# Reading the interface of a minibinder for a GntR-type protein

The target is an HTH GntR-type domain-containing protein from Bacteroidota, and the sequence used may be just one domain of it.

Target sequence: MESKISYKVIYNTLKDQILKEAFPPGSMLPTEQTLAQKYSVSRPTIAKVYNQLQEEGFIKKTKGLGTVVIYQCKNTTYTFGLLLPGAGESEIFSIINDQLLKQSEIGRFNCLWEGATASSAEIRKTLIETCCESYINKKVDGIFFSPLERVPDAYNLNLKICAAIREANIPLILIDRDILTFPERSEFDVVCLDNFSAGCIMAKHLIDQGCNKLHFFYRPDSASSVDLRLSGVRETVLKHQYSFTENNIFCGNPEDLDFVRQMEIVPGKTGIVCANDSTAAVLMSSLDALGIKISSDILMCAYDDMKYSKHLKHSLTSYRQPCVEIANISIELLMRRLKDNNHIPITANLTGEIVIRESSQFL

The site spans several helices and neighbouring loops, mixing hydrophobic side chains, charged groups and exposed backbone. The binder began as a 75-residue helical minibinder.

Starting design: MIFRKTKEEKRKFWAEHKEEIFEAIFFLSDQQEEFLGKGDYDENAERFLHNFFGDDAEEEEDEFWETYEKMKKKR

A model of the two together, with the target as the first chain:
Amino acid sequence: MESKISYKVIYNTLKDQILKEAFPPGSMLPTEQTLAQKYSVSRPTIAKVYNQLQEEGFIKKTKGLGTVVIYQCKNTTYTFGLLLPGAGESEIFSIINDQLLKQSEIGRFNCLWEGATASSAEIRKTLIETCCESYINKKVDGIFFSPLERVPDAYNLNLKICAAIREANIPLILIDRDILTFPERSEFDVVCLDNFSAGCIMAKHLIDQGCNKLHFFYRPDSASSVDLRLSGVRETVLKHQYSFTENNIFCGNPEDLDFVRQMEIVPGKTGIVCANDSTAAVLMSSLDALGIKISSDILMCAYDDMKYSKHLKHSLTSYRQPCVEIANISIELLMRRLKDNNHIPITANLTGEIVIRESSQFL
Amino acid sequence: MIFRKTKEEKRKFWAEHKEEIFEAIFFLSDQQEEFLGKGDYDENAERFLHNFFGDDAEEEEDEFWETYEKMKKKR
């Protein structure tokens, strides 16, 4: 029943073996006939794989002699600095961090993970400054930086950090957000969630579930990614011919019951899009204290898909960020900068996935 | 020094915050244990000592490690 191995699988397997020196430089690959037999595929399929590997500079076919590995890993091991302050409210950076470290174990680079997080904003600021200075003094080959939020004067600090790294001629990839507010763009590459699309998707989901009045709830001093999510929600609500005004935007403390009471609820028609799961979790408790029932009076959804979200009183519908792919694309862009640093800034907007739970379904 | 702290400023900051700084270092090490299957508490502390104090690290070392060991035992 199970068929032959695909062209891509064979190609990736051989490429990986060459990169890991299971076939070292100067050694011979098996004949095309031998490998075709091993994988139970046609010889032309193997020939196509070998031709692609030769075109990419990994091997050379020599008539009468065979196929020789010519690839040599020239510039050995790069060292990259991780400047990803751990946010206590989001596990997103822990997952990105883990993936970067995992890739360093099997790739041609090392990661320095010297940044620590702290509950105090002043200590967090000092630890990040110290870490940044350490990476510059060690002359790391590149830096991954998640711009700071929720510290005093974060905007100017982020500018200063990025300027220092640029002055040191170290390639820098921004993760999760830019240092400037949309529509402005910094000179740096950014790898992030497609936040505008994520806003559209979650608003559409709530509308499809029967809501015609949507509110957006977020905390003060939120990152620019939240602004893009709000923009996506507004666009989608307006495209469905429903009203969306400043009266639908709530920026405040989700624990403040007097503030939360200001949201106008039309039972069975109101939906709330929260900027992230941590805000939604707190808001859920406040709505309960006010006697407002999720899945009866309102629907709710958010972003991140935290581990705790399925365990809330109402399991939370959330938009899962593509953290593994964010890490992988960040590495690719940094490697590109190491080869050629004279191209325009790139923003990579990555697709996530809605995870539908109880909080966005009427009973 | 890009972010420019004098020796006196470093010592003042350290004296005011040393326990919370070690809590942050332990938190980092706990995260490494959870996600990588190993946390290196001693290495993380040593790295902070040298990164924060720089050339002054040898002068601060004895008190730093004494405080570290005291707080490590409290956990």
């Amino acid at each position: 029943m199970e068929s032959k191995i695909s062209y891509k699988v064979i190609y990736n397997t051989l490429k990986d073996q060459i990169l890991k020196e299971a076939f070292p430089p100067g050694s011979m690959l098996p004949t095309e006939q031998t490998l075709a037999q091993k994988y139970s595929v046609s010889r032309p399929t193997i020939a196509k794989v070998y031709n692609q590997l030769q075109e990419e500079g990994f091997i050379k076919k020599t008539k009468g002699l065979g196929t020789v590995v010519i690839y040599q890993c020239k510039n050995t091991t790069y060292t990259f600095g991780l400047l990803l302050p751990g946010a206590g409210e989001s596990e997103i950076f822990s997952i990105i961090n883990d993936q970067l470290l995992k890739q360093s174990e099997i790739g041609r680079f090392n990661c320095l993970w010297e940044g620590a997080t702290a509950s105090s904003a002043e200590i967090r600021k000092t630890l990040i400054e110290t870490c940044c200075e350490s990476y510059i003094n060690k002359k790391v080959d590149g830096i991954f930086f998640s711009p700071l939020e929720r510290v005093p004067d974060a905007y100017n600090l982020n500018l200063k950090i990025c300027a220092a790294i640029r002055e040191a001629n170290i390639p820098l990839i921004l993760i999760d957000r830019d240092i400037l507010t949309f529509p402005e763009r910094s000179e740096f590459d950014v790898v992030c969630l497609d936040n505008f699309s994520a806003g559209c998707i979650m608003a559409k989901h709530l509308i499809d579930q029967g809501c015609n009045k949507l509110h957006f709830f977020y905390r003060p001093d939120s990152a620019s990614s939240v602004d893009l999510r709000l923009s996506g929600v507004r666009e989608t609500v307006l495209k469905h011919q429903y009203s969306f005004t400043e009266n639908n935007i709530f920026c405040g403390n989700p624990e403040d019951l007097d503030f939360v009471r200001q949201m106008e609820i039309v039972p069975g028609k109101t939906g709330i899009v929260c900027a992230n799961d941590s805000t939604a979790a707190v808001l859920m408790s406040s709505l309960d204290a006010l006697g407002i029932k999720i899945s009866s009076d309102i629907l709710m959804c958010a972003y991140d898909d935290m581990k705790y979200s399925k365990h809330l009183k109402h399991s939370l519908t959330s938009y899962r960020q593509p953290c593994v792919e964010i890490a992988n694309i960040s590495i690719e862009l940094l490697m590109r900068r190491l080869k050629d640093n004279n191209h325009i800034p790139i923003t990579a907007n990555l697709t996530g996935e809605i995870v539908i739970r109880e909080s966005s379904q009427f009973l | 020094m890009i972010f420019r702290k004098t020796k006196e400023e470093k010592r003042k900051f350290w004296a005011e915050h040393k326990e919370e700084i070690f809590e942050a270092i332990f938190f980092l090490s706990d995260q490494q244990e959870e996600f990588l299957g190993k946390g290196d508490y001693d290495e993380n502390a040593e790295r902070f000592l040298h990164n924060f104090f720089g050339d002054d690290a040898e002068e601060e070392e004895d008190e730093f490690w004494e405080t570290y060991e005291k707080m490590k035992k409290k956990r």

All structures and changes in binding described here were predicted by computer, not measured at the bench. Each trial made one or more swaps in the current lead, the best design up to that point, and was compared with it.

## Trial 1: position 34

With glycine in place of Glu34, the design was an essentially unchanged predicted binder, and the swap was dropped. This first-helix glutamate had no steady contact with the target, and glycine only grazed the target's Leu101. Small gains and losses elsewhere may have cancelled.

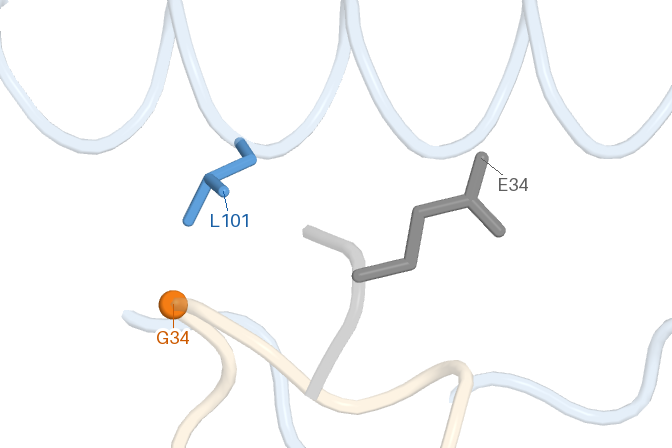
Glycine in place of Glu34 near target Leu101, with the old binder overlaid on the new pose (old side chain gray, new orange, target blue). Throughout, dashed lines are the polar contacts of just the one model drawn; the text counts only contacts that most of the models share.

## Trial 2: position 31

Glutamate in place of Gln31 made a far better predicted binder, which became the current lead. The glutamine had only brushed the target's Ser94 and Trp113. Glutamate packed against Gly86, Ala87 and Trp113 and hydrogen-bonded to the backbone of Ala87 and Gly88. A carboxylate readily accepts hydrogen bonds from backbone amides, so it probably anchored the first helix to this loop.

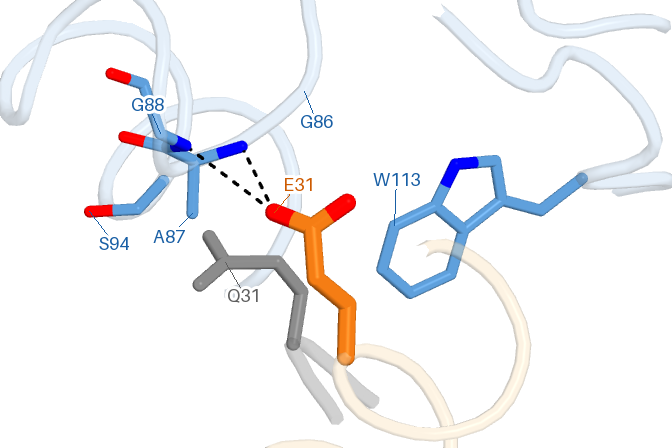
Glutamate in place of Gln31, with target Gly86, Ala87, Gly88, Ser94 and Trp113.

## Trial 3: positions 24 and 35

Threonine in place of Ala24 and isoleucine in place of Phe35 gave a poorer predicted binder, and neither was kept. Threonine settled against the target's Ala118 and Leu127, which alanine had scarcely reached. Isoleucine retained Trp113 but exchanged Ala87 and Ser94 for Asp98. Both new residues are beta-branched and tend to disfavor helices, so either could have contributed.

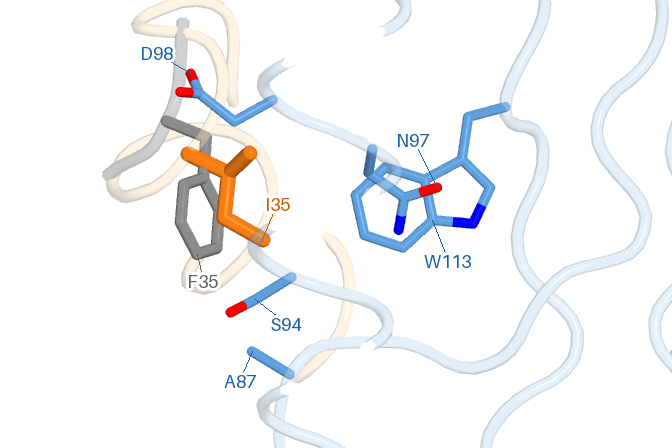
Isoleucine in place of Phe35, with target Ala87, Ser94, Asp98 and Trp113.

## Trial 4: positions 21 and 52

The design with leucine in place of Ile21 and tyrosine in place of Phe52 was a better predicted binder and became the current lead. Leucine packed against the target's Ile123, which isoleucine had only skimmed. Tyrosine, in the second helix, kept an aromatic ring on Thr126. The binder's Lys5 also gained a salt bridge to Glu129. The credit could not be divided between the swaps.

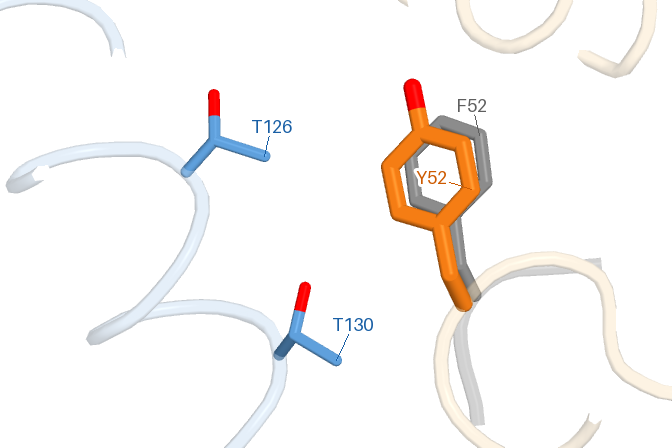
Tyrosine in place of Phe52, with target Thr126 and Thr130.

## Trial 5: positions 11, 28 and 55

Lysine in place of Arg11, histidine in place of Leu28 and glutamate in place of Asp55 produced a poorer predicted binder, so the current lead stood. Leucine had lain along the target's Trp113, Glu114 and Gly115, and histidine added hydrogen bonds to that loop's backbone. Positions 11 and 55 had no steady target contact before or after. The contacts did not explain the decline.

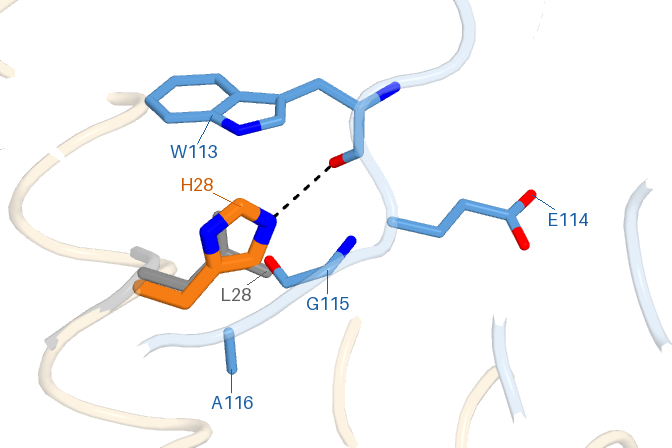
Histidine in place of Leu28, with target Trp113, Glu114, Gly115 and Ala116.

## Trial 6: position 67

Phenylalanine in place of Thr67 yielded a poorer predicted binder and was discarded. Neither residue, in the third helix, made steady contact with the target, so any effect was presumably indirect, perhaps through the binder's fold.

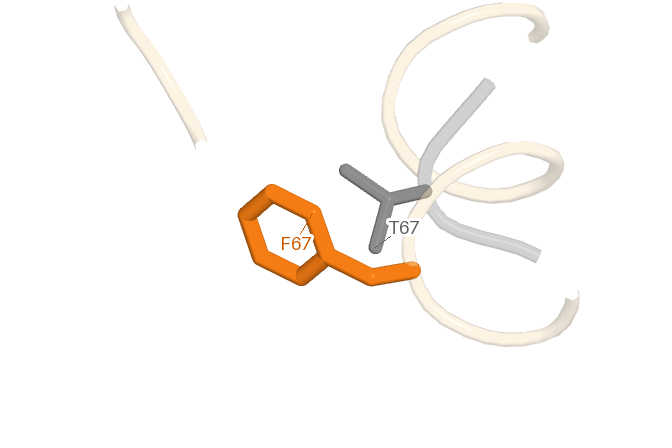
Phenylalanine in place of Thr67, with no target residue close enough to draw.

## Trial 7: positions 28 and 49

With histidine in place of Leu28 and alanine in place of Leu49, the design was a far poorer predicted binder and was set aside. Histidine preserved leucine's packing and hydrogen-bonded to the backbone of the target's Trp113. Position 49 never held a target contact, but shrinking it may have loosened the binder's core. Consistent with that, the binder's Phe3 lost its hydrogen bond to Glu133, and Leu36 left Trp113.

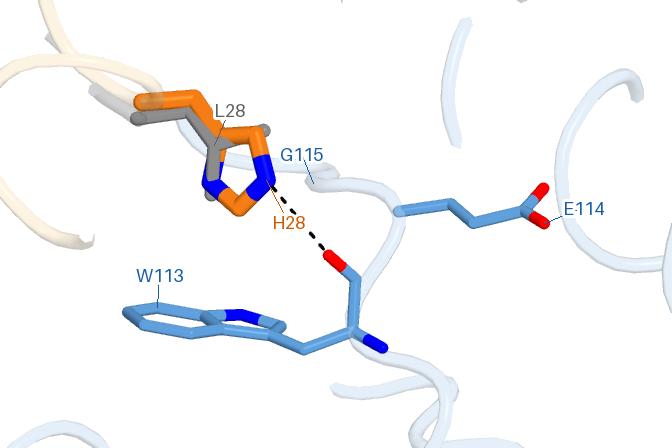
Histidine in place of Leu28, with target Trp113, Glu114 and Gly115.

## Trial 8: positions 27, 28 and 29

Aspartate in place of Phe27, histidine in place of Leu28 and alanine in place of Ser29 made a better predicted binder, and all were carried forward. Position 27 gave up its packing on the target's Gly88 and Thr117, while position 29 remained out of contact. Histidine, whose ring can both pack and hydrogen-bond, engaged the backbone of Trp113 and Gly115. It had done so in trial 5 too, so the accompanying swaps apparently mattered.

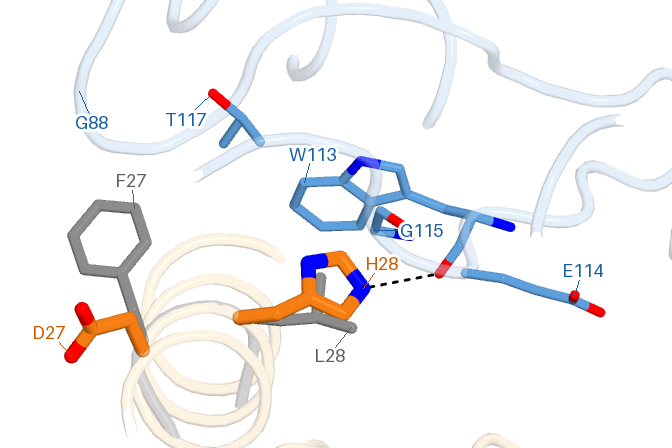
Histidine in place of Leu28 and aspartate in place of Phe27, with target Gly88, Trp113, Glu114, Gly115 and Thr117.

## Trial 9: position 47

Lysine in place of Arg47 left the design a poorer predicted binder, and arginine stayed. Arginine had packed against the target's Glu114, whereas lysine found no steady partner. Both are positive, so arginine's reach and flat tip probably mattered beyond its charge.

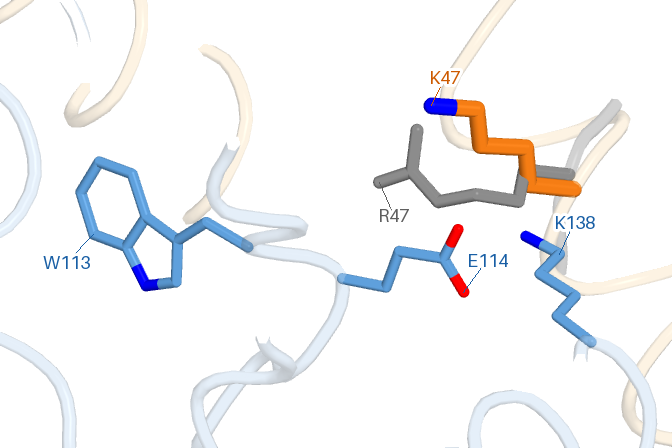
Lysine in place of Arg47, with target Trp113, Glu114 and Lys138.

## Trial 10: positions 35, 47 and 52

Tryptophan in place of Phe35, leucine in place of Arg47 and proline in place of Tyr52 gave a far poorer predicted binder, and none was retained. Tryptophan reached further, to the target's Asn97 and Leu101, and leucine still touched Glu114. Proline lost Thr126, and the neighbouring Asn51 lost its hydrogen bond to Glu114. Proline disrupts helices, making it a plausible but unproven cause.

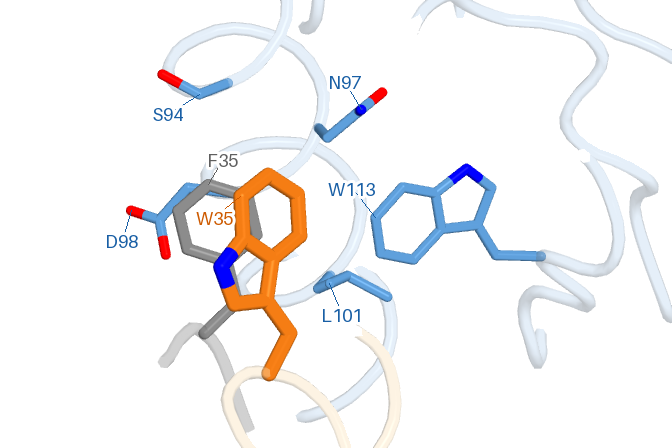
Tryptophan in place of Phe35, with target Ser94, Asn97, Leu101 and Trp113.

## Trial 11: positions 13, 31 and 48

The design carrying leucine in place of Phe13, glutamine in place of Glu31 and tyrosine in place of Phe48 was a far poorer predicted binder and was dropped. The smaller leucine kept the target's Thr126 but lost Glu122 and Ile123. Glutamine lost the hydrogen bond to Ala87, while tyrosine still rested on Leu127. Weakening separate patches at once may have compounded the cost.

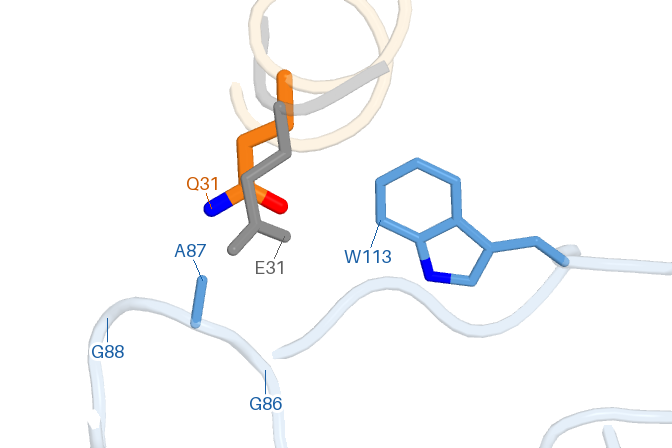
Glutamine in place of Glu31, with target Gly86, Ala87, Gly88 and Trp113.

## Trial 12: positions 21 and 31

Phenylalanine in place of Leu21 and glutamine in place of Glu31 made a comparable predicted binder, leaving the current lead in place. Phenylalanine spread from the target's Ile123 onto Thr126 and Leu127. Glutamine packed less widely than glutamate but this time kept the hydrogen bond to Ala87, suggesting that this bond mattered more than the charge.

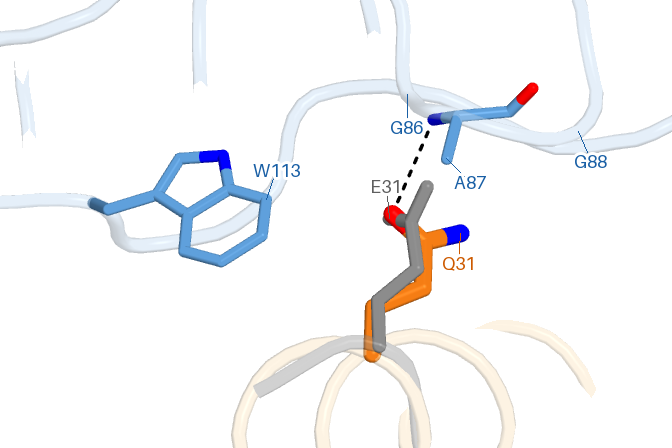
Glutamine in place of Glu31, with target Gly86, Ala87, Gly88 and Trp113.

## Trial 13: positions 1, 5 and 52

With arginine in place of Met1, arginine in place of Lys5 and glutamine in place of Tyr52, the design was a far poorer predicted binder and was not kept. Position 1 only brushed the target's Glu133 either way. The other new residues both hydrogen-bonded to Thr130, which apparently did not make up for losing the Glu129 salt bridge and the ring on Thr126.

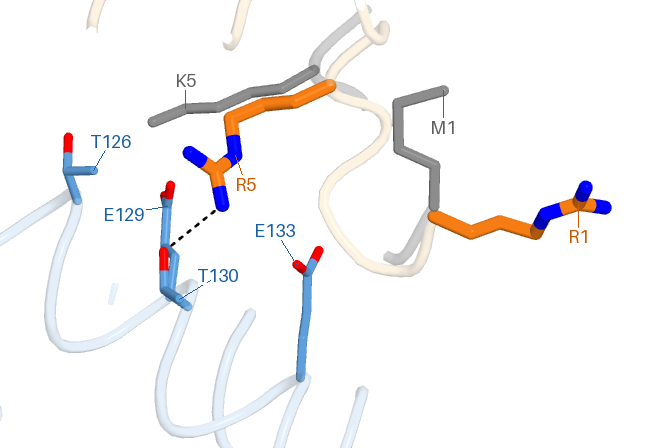
Arginine in place of Lys5 and of Met1, with target Thr126, Glu129, Thr130 and Glu133.

## Trial 14: position 52

Leucine in place of Tyr52 was enough to make a far poorer predicted binder, so tyrosine remained. Leucine lost the target's Thr126 and merely grazed Thr130, and the binder's Asn51 lost its hydrogen bond to Ser134. Alongside the proline and glutamine results, this suggested a need for an aromatic ring rather than just a hydrophobic residue.

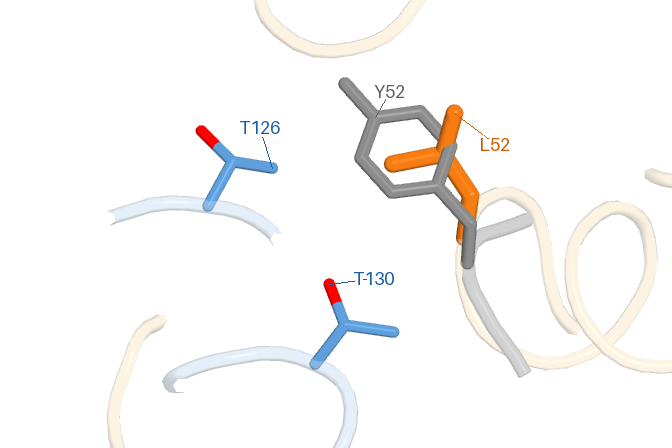
Leucine in place of Tyr52, with target Thr126 and Thr130.

## Trial 15: position 36

Tyrosine in place of Leu36 resulted in a poorer predicted binder and was discarded. Leucine had packed against the target's Leu101 and Glu105, but tyrosine kept only Leu101. The long, rigid ring probably fitted this helical surface less well.

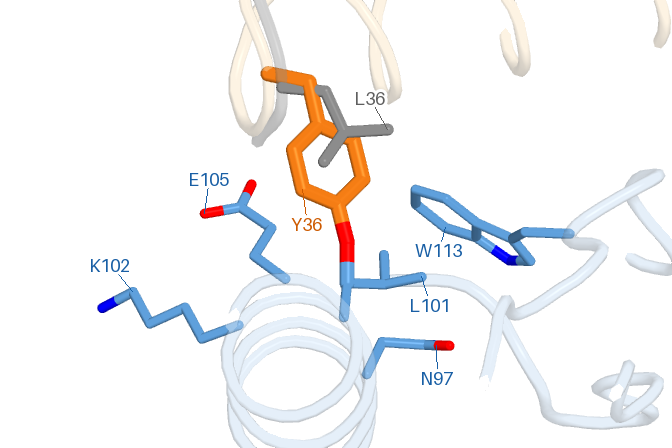
Tyrosine in place of Leu36, with target Leu101, Glu105 and Trp113.

## Trial 16: position 21

Phenylalanine in place of Leu21 gave a similar predicted binder, and the current lead stood. The ring again added the target's Thr126 and Leu127 to Ile123, without evident benefit. Since this swap was neutral alone, Gln31 was probably close to neutral in trial 12.

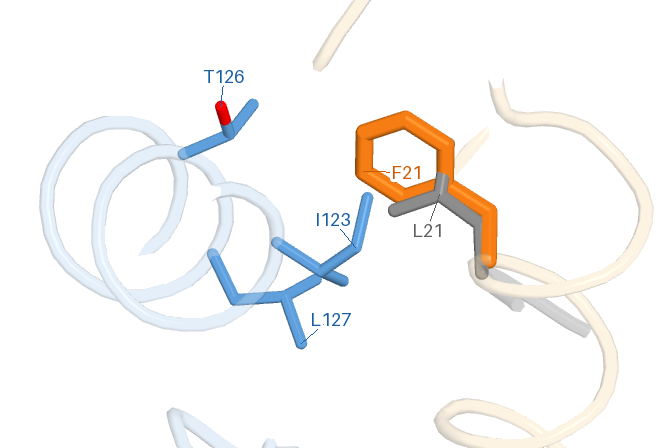
Phenylalanine in place of Leu21, with target Ile123, Thr126 and Leu127.

## What the target wants from a binder

The best design came from trial 8 and carried Leu21, Asp27, His28, Ala29, Glu31 and Tyr52. It was a far better predicted binder than the start, with a confidently modelled interface.

Final design: MIFRKTKEEKRKFWAEHKEELFEAIFDHADEQEEFLGKGDYDENAERFLHNYFGDDAEEEEDEFWETYEKMKKKR

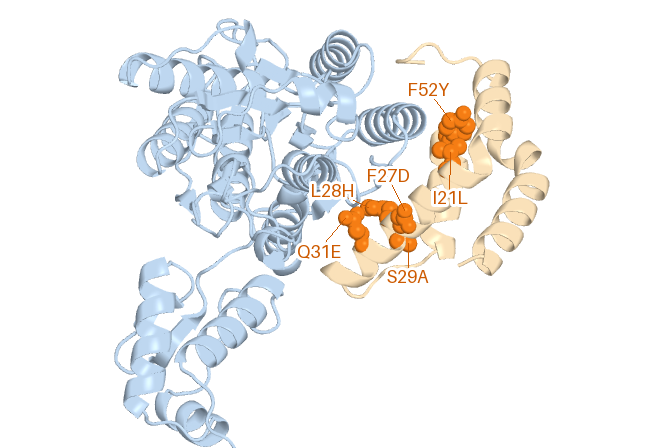
The final complex, with the target pale blue, the binder pale orange and side chains changed from the start as orange spheres.

The predictions favored a hydrogen-bond acceptor at binder position 31, most dependably glutamate, against the target's Ala87 backbone, and an aromatic ring at 52 on Thr126. They preferred arginine to lysine at 47, and leucine to tyrosine at 36. Position 21 accepted leucine or phenylalanine. His28 engaged the Trp113 loop, though its benefit was never isolated.

The rest of the modelled interface used Ile2, Phe3 and Lys5 around the target's Glu129 and Glu133, phenylalanines at 13, 35 and 48 for packing, and Gln32 and Asn51 for hydrogen bonds. The predictions argued against a non-aromatic residue at 52, against adding bulk merely to gain contacts, and against assuming that positions away from the interface, such as 49 and 67, are free to change.